# Fitting a nanobody to a bacterial nucleotidyltransferase domain

A binding site that mixes charged and nonpolar groups poses a chemical problem: the binder must cover the hydrophobic side chains without leaving nearby charges stripped of water and unpaired. The target here, a bacterial polymerase beta nucleotidyltransferase domain-containing protein, presents such a surface across a helix and its neighboring strands. All structures and effects described below come from computation, with none measured experimentally.

Target sequence: MTSTIPTQAPQRFGLPEAAIGAIQLVMAAHPEVERAILYGSRAIGRQRPASDIDLTLIGAAITPGTMARIEAELDDLLLPWMIDLSRLADLSHPPLREHIERVGVVLYGREPSPAGTP

Starting nanobody: QVQLVESGGGLVQAGGSLRLSCAASRRDIELYSMAWFRQAPGKEREFVAKISALTGTTTYGDSVKGRFTISRDNAEYLVYLQMDSLKPEDTAVYYCAAQGIGRTGTGPEDFQYWGQGTQVTVSS

Backbone model:
Amino acid sequence: MTSTIPTQAPQRFGLPEAAIGAIQLVMAAHPEVERAILYGSRAIGRQRPASDIDLTLIGAAITPGTMARIEAELDDLLLPWMIDLSRLADLSHPPLREHIERVGVVLYGREPSPAGTP
Amino acid sequence: QVQLVESGGGLVQAGGSLRLSCAASRRDIELYSMAWFRQAPGKEREFVAKISALTGTTTYGDSVKGRFTISRDNAEYLVYLQMDSLKPEDTAVYYCAAQGIGRTGTGPEDFQYWGQGTQVTVSS
């Protein structure tokens, strides 16, 4: 019976599910964040074990204060990878925007509130 | 989860113009590349035009290049298809479609959300 042999936890983007979940919880604590998009080497499957986690955030209400608090909370997770955090609205370089559009993965997204009326 | 509703279809004489609109039901449409496809009876859906979400780049099918123009108004959650110099061969049901981040193709399989379609008929 192979069911008793220990197996490594499933990984997406070269990251344990627990790490992905922890990042998602940080995002969920900030209502200003509507989406978090993973891009870069981990999104295209070319990451090395130590590759950065490239994230860009979407939300019209995100302020520099919001970004600073999220960065601090992500640092407090004590993950072994650097998280390169940006706000999509601040990224104006066309090749980077093309890259994000081509390979980006929605790592976190707030569910829309149910339609309340007609 | 994205609902798309086309409008603006109708009957027009060859050589005429028509403008189709596609309204999205939610503000998150700004994260989607948007496209128009068309389907004549007995034929497969044909790619017409696409406008990319983050770059605004436009792509056109060979049969419509130079005659059709896709544009979008993210503030109003609208996508347009301006159709000029219409030919009887343009007669079809036109569909609005949305493609999420991480996809770049122009085949129907590359689009996750579809409208119900609007009929365009071009008389000779």

Numbering is sequential along each chain rather than by an antibody scheme, and residues belong to the nanobody unless marked as the target's. Initially, CDR1 meets the target's strands, with D28 pairing with target R35 and L31 resting on target R35 and I58. Residues from all three CDRs hydrogen bond to the helical target E101. Each design is built from, and compared with, the best design so far.

## Design 1: G102E and R103N

G102E with R103N is predicted to diminish binding sharply, and no reliable complex emerges. In CDR3, G102 had shared a backbone hydrogen bond with target E101, while R103 only grazed the helix. A glutamate here may both crowd the backbone contact and repel target E101.

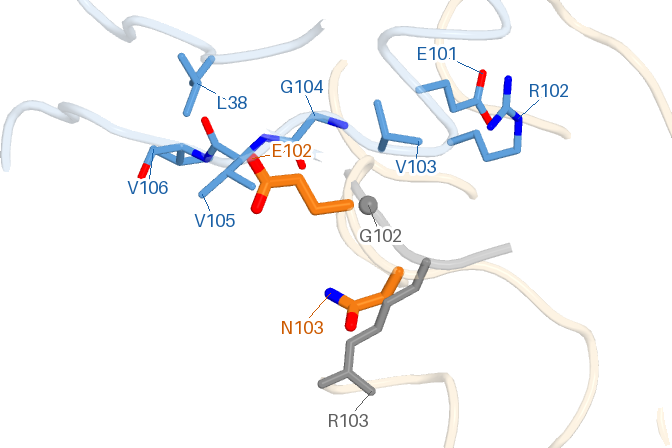
G102E and R103N on the earlier pose near target E101 and R102, with old side chains gray, new ones orange and target residues blue. Each close-up shows one of several predicted models, with close polar atoms joined by dashes; the text follows the consensus of the predictions, so the two can differ.

## Design 2: R26E, D28Y and I101Y

Together, R26E, D28Y and I101Y are predicted to be strongly deleterious, leaving the pose uncertain. R26 had rested on target P112. Tyrosine cannot reproduce the salt bridge of D28, and may be too large where I101 lay against target I37, E101 and G104.

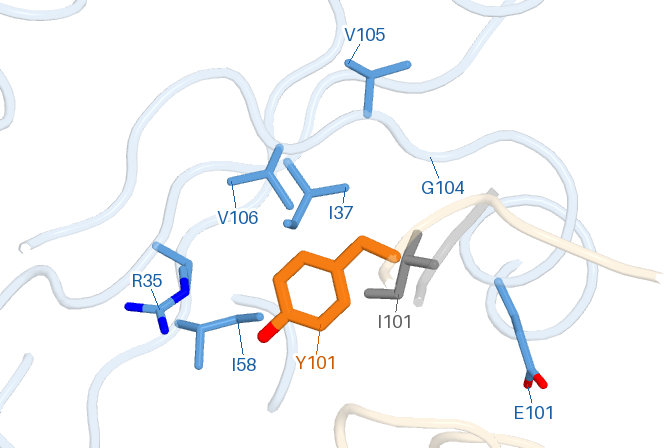
I101Y on the earlier pose near target I37, E101 and G104.

## Design 3: R103G and T104A

The R103G and T104A variant is expected to be a weaker binder and has no dependable pose. R103 contributed little direct contact, but T104 lay against target R102. Shortening both may remove that packing and loosen CDR3.

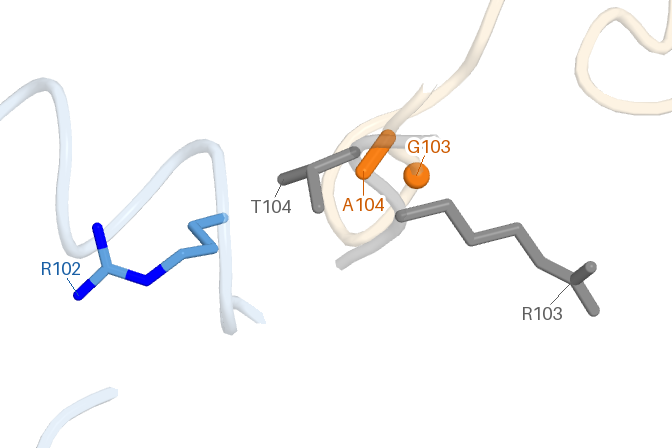
R103G and T104A near target R102.

## Design 4: A53I and G102L

Combining A53I with G102L is predicted to diminish binding greatly, with no convincing placement. Both original residues used their backbones to hydrogen bond to target E101, a close approach that branched side chains could obstruct.

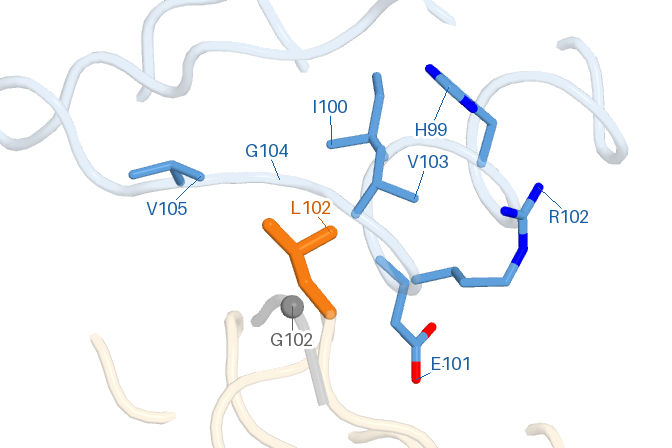
G102L on the earlier pose near target E101 to G104.

## Design 5: T55R and G102S

T55R with G102S is expected to give a much weaker binder, without a trustworthy pose. In CDR2, T55 had touched target E98 and bonded to target E101 through its backbone. Arginine might seem suited to these acids, but any benefit could be masked if even serine is too large at 102.

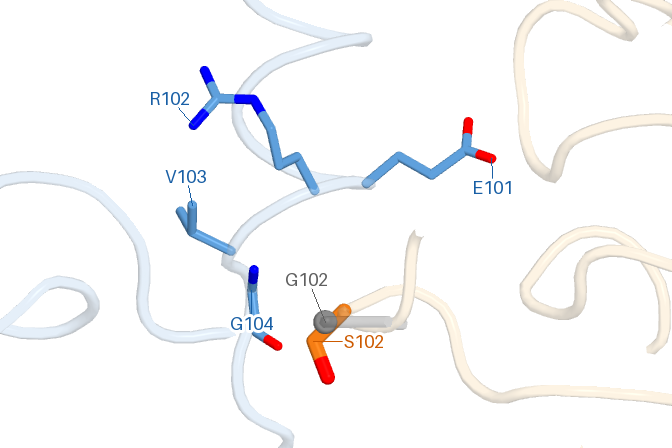
G102S on the earlier pose near target E101 and R102.

## Design 6: Q99M, T106I and G107E

Q99M, T106I and G107E are jointly predicted to boost binding, and all three are carried forward. None of these CDR3 positions touches the target steadily before or after, so contacts do not explain the gain. An effect on loop shape is possible.

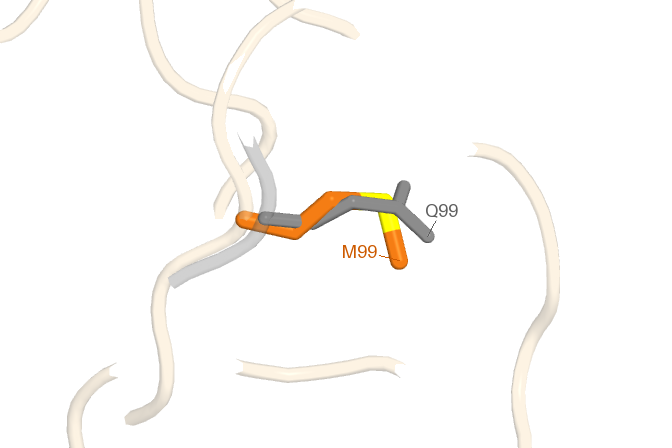
Q99M, with no target residue close enough to be drawn.

## Design 7: L31F, S52A and L54W

The set L31F, S52A and L54W is predicted to be highly deleterious, and its pose is unresolved. Alanine removes the hydrogen bond from S52 to target E101. The aromatic rings may overfill the sites of L31, on target R35 and I58, and L54, on target L88, I100 and E101.

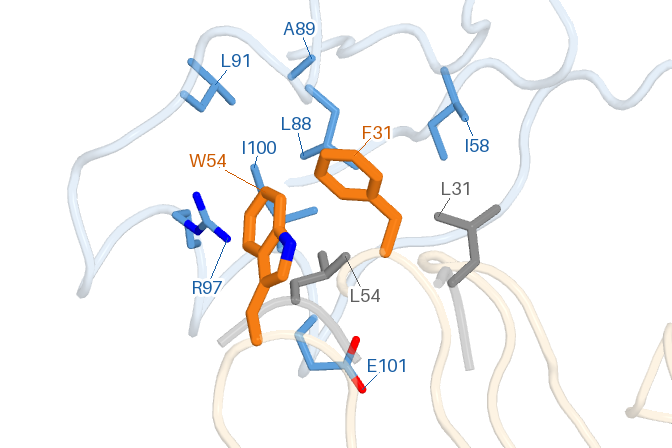
L54W and L31F near target I58, L88 and I100.

## Design 8: L31F, S33N and L54F

With L31F, S33N and L54F, a far weaker binder is expected, again lacking a reliable pose. S33 was only brushing target E101. A smaller ring at 54 than tryptophan does not rescue the design, although L31F, common to both variants, could be responsible.

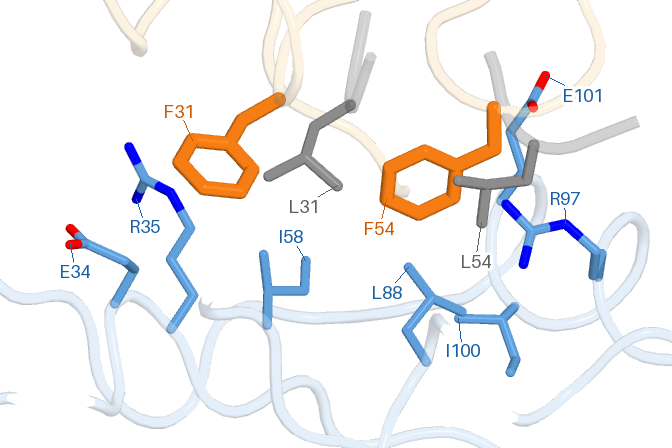
L54F and L31F near target R35, I58, L88 and I100.

## Design 9: R26Y and T55M

R26Y with T55M is predicted to be beneficial, and both edits enter the best design so far. R26 had come to lie near target R35; tyrosine removes that like-charge pairing and lightly touches target P112. Methionine keeps the backbone bond to target E101 and extends packing from target E98 to P94, R97 and E101. Either change could outweigh the lost contact between T104 and target R102.

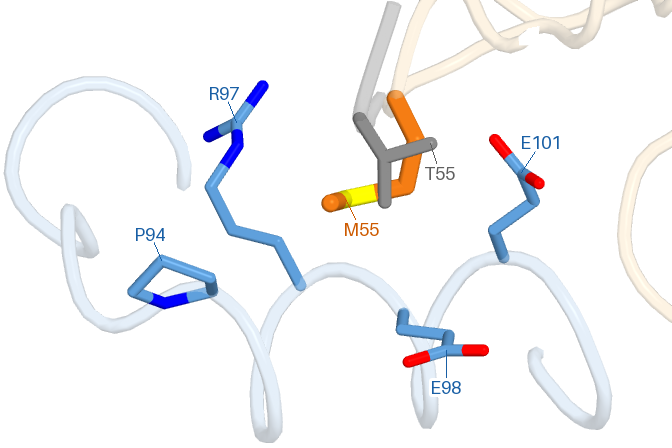
T55M near target P94, R97, E98 and E101.

## Design 10: Y26H, D28Y and G102R

Y26H, D28Y and G102R are predicted to diminish binding severely, yielding no credible complex. Y26 had little contact to lose. More plausible causes are the removal of the D28 salt bridge to target R35 and the added bulk at 102, despite arginine's complementary charge to target E101.

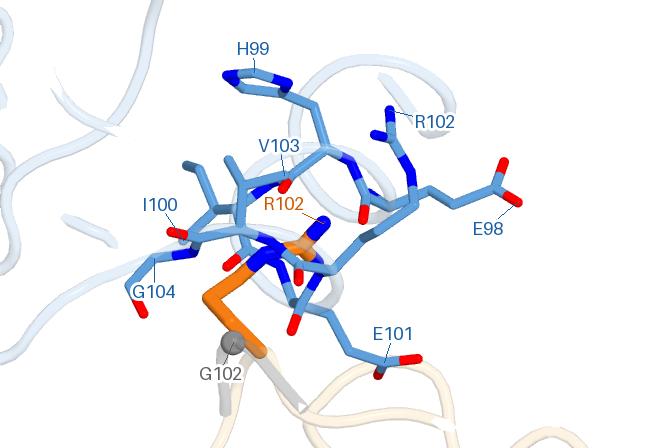
G102R on the earlier pose near target E98, E101 and R102.

## Design 11: L31M and L54F

The L31M and L54F pair is predicted to be deleterious. Both new side chains keep the leucines' packing partners, and F54 adds a backbone bond to target R97, but M55 stops packing against target E101. The contacts explain little here, though leucine may simply fit better.

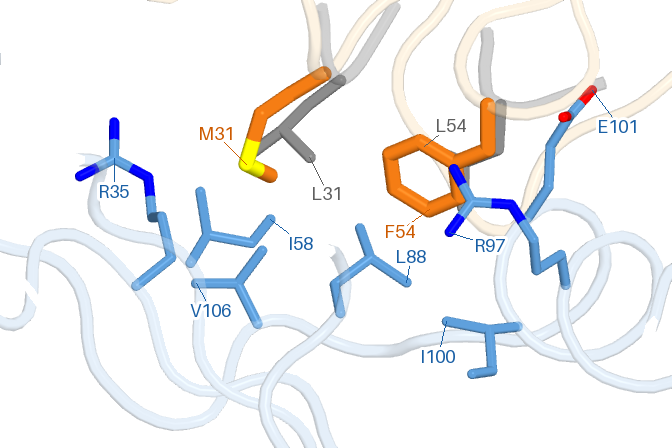
L54F and L31M near target R35, I58, L88 and I100.

## Design 12: L54I and G102T

A much weaker binder is expected from L54I with G102T, and no pose is well supported. Both edits introduce branching next to the backbone, which may disturb the main-chain hydrogen bonds that L54 and G102 made to target E101.

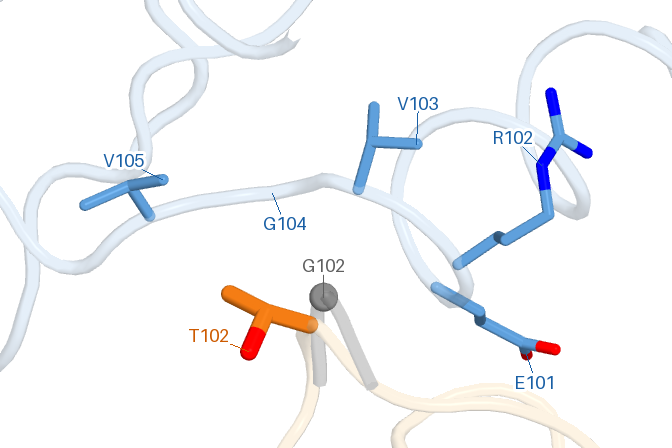
G102T near target E101 to G104.

## Design 13: A53H, M55G and R103E

A53H, M55G and R103E are predicted to be markedly deleterious, with the placement left in doubt. Glycine gives up methionine's packing along the helix, and histidine may crowd the backbone bond from position 53 to target E101. R103 had merely skimmed target R102.

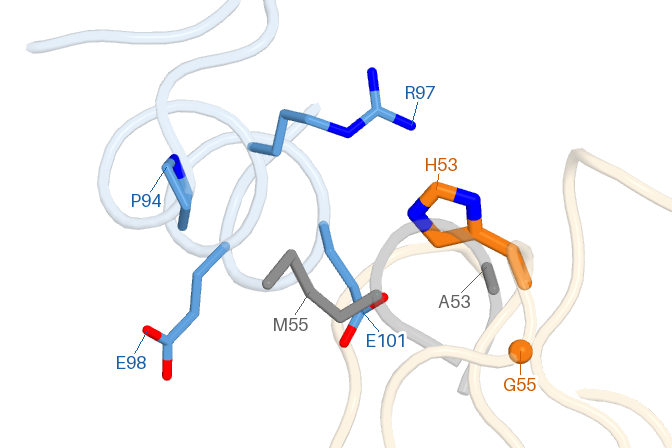
M55G and A53H on the earlier pose near target R97, E98 and E101.

## Design 14: Y26I and L31E

Y26I with L31E is predicted to diminish binding substantially. E31 still packs on target R35 and I58 and gains a salt bridge to the arginine, but D28 loses its own, and I101 leaves target I37. Position 26 slips from target P112 toward target S113 and A115, while V2 and R27 gain contacts with this tail. One salt bridge thus replaces another, probably at the cost of placing a charge against nonpolar target I58.

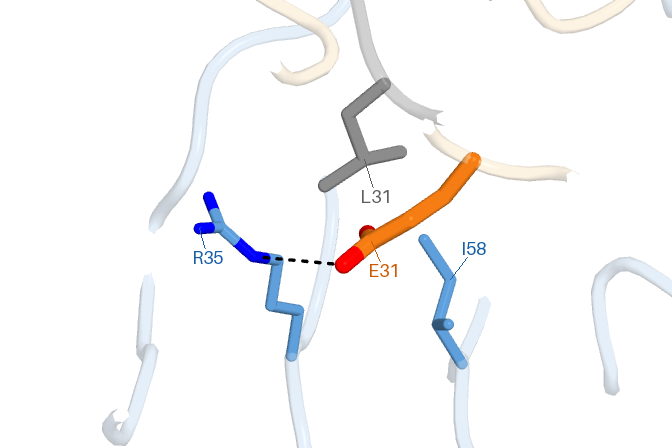
L31E near target R35 and I58.

## Design 15: S52G and M55T

S52G with M55T is expected to give a stronger binder, and both are retained. Glycine surrenders the serine's hydrogen bond to target E101. The restored threonine covers less of the helix than methionine, but adds a side-chain hydrogen bond to target E101 alongside its backbone bond, and T104 regains target R102. The original T55 lacked that extra bond, so glycine may let CDR2 settle differently.

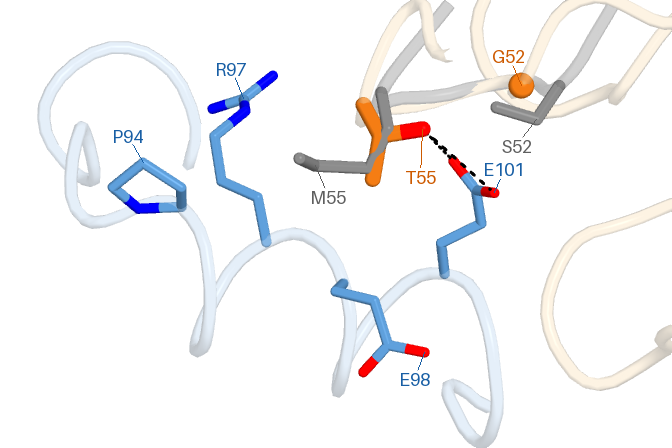
M55T and S52G near target R97, E98 and E101.

## Design 16: A53R and L54Y

A53R and L54Y together are predicted to be strongly deleterious. The pose shifts: R53 bonds to the backbone of target E101 and G104, while Y54 leaves target L88 for target I37, G104 and V106, keeping target I100. Both lose their own backbone bonds to the helix. T55 reaches target L88 and R97 and E30 pairs with target R35, but Y26 and L31 lose their packing. The larger residues appear to displace the nanobody.

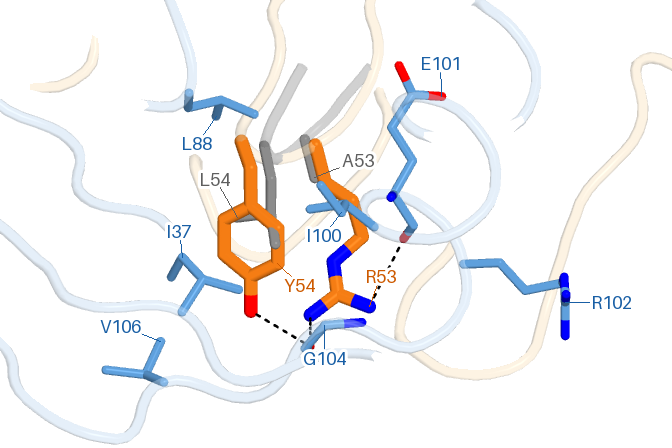
L54Y and A53R near target I37, I100, E101 and G104, with the old binder laid onto the new pose.

## Design 17: S33K, I101N and G102F

Introducing S33K, I101N and G102F is predicted to diminish binding drastically, and no firm pose results. Asparagine puts a polar group where I101 covered target I37. Lysine and phenylalanine may crowd target E101, which S33 grazed and the G102 backbone bonded.

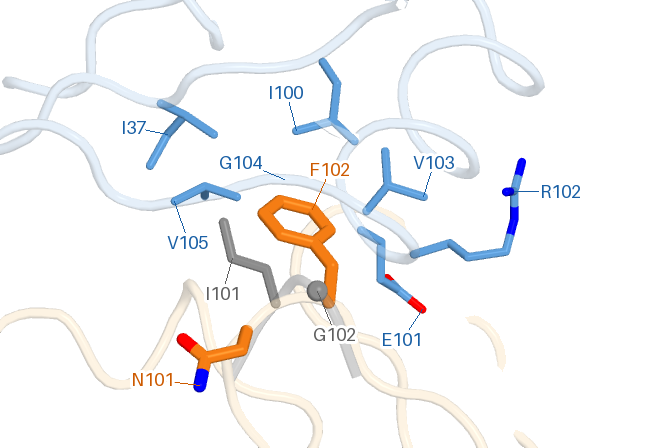
G102F and I101N on the earlier pose near target I37, E101 and G104.

## Design 18: E30D, G52S and A53G

E30D, G52S and A53G are expected to make a far weaker binder. Position 30 loses its faint contact with target I58, and Y26 leaves target P112. S52 does not recover its hydrogen bond to target E101, and although G53 keeps its backbone bond to that residue, T55 loses its own. Since earlier designs accommodate S52, added flexibility at 53 is a plausible contributor.

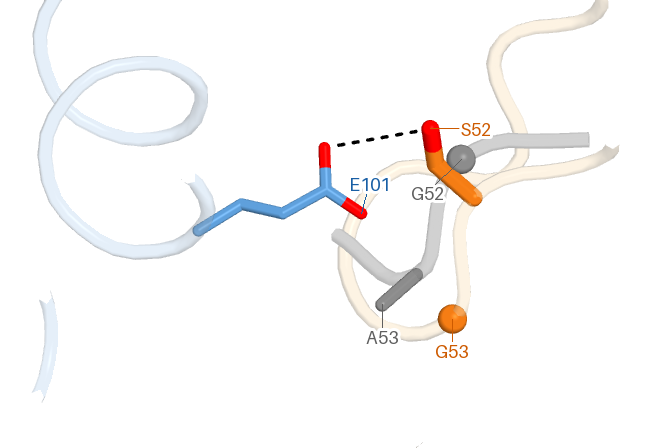
A53G and G52S near target E101.

## What the target wants

Design 15 is the best overall, carrying R26Y, S52G, Q99M, T106I and G107E. It is predicted to bind much more strongly than the starting nanobody, with moderate confidence in the modelled interface.

Final nanobody: QVQLVESGGGLVQAGGSLRLSCAASYRDIELYSMAWFRQAPGKEREFVAKIGALTGTTTYGDSVKGRFTISRDNAEYLVYLQMDSLKPEDTAVYYCAAMGIGRTGIEPEDFQYWGQGTQVTVSS

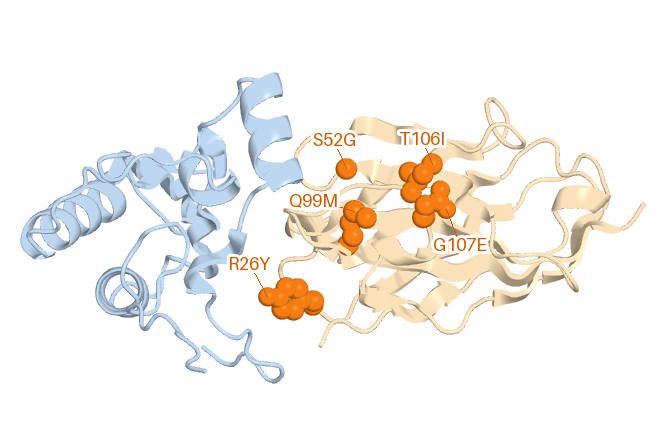
The final complex, with the target pale blue, the nanobody pale orange and side chains that differ from the start as orange spheres.

The predictions favor a binder organized around target E101, with backbone hydrogen bonds from A53, L54, T55 and G102 and a side-chain bond from T55. They favor small residues beside it: glycine at 52 and 102, and alanine at 53. Aliphatic side chains supply the surrounding packing, with L54 on target L88 and I100, L31 on target R35 and I58, and I101 on target I37. At the edges, D28 pairs with target R35, Y26 hydrogen bonds to that arginine and rests on target P112, and T104 meets target R102.

Because edits always come in groups, these preferences remain inferences. The predictions nevertheless argue against any side chain at 102, bulk at 53, aromatic rings at 31 or 54, charge at 31, and loss of the acid at 28.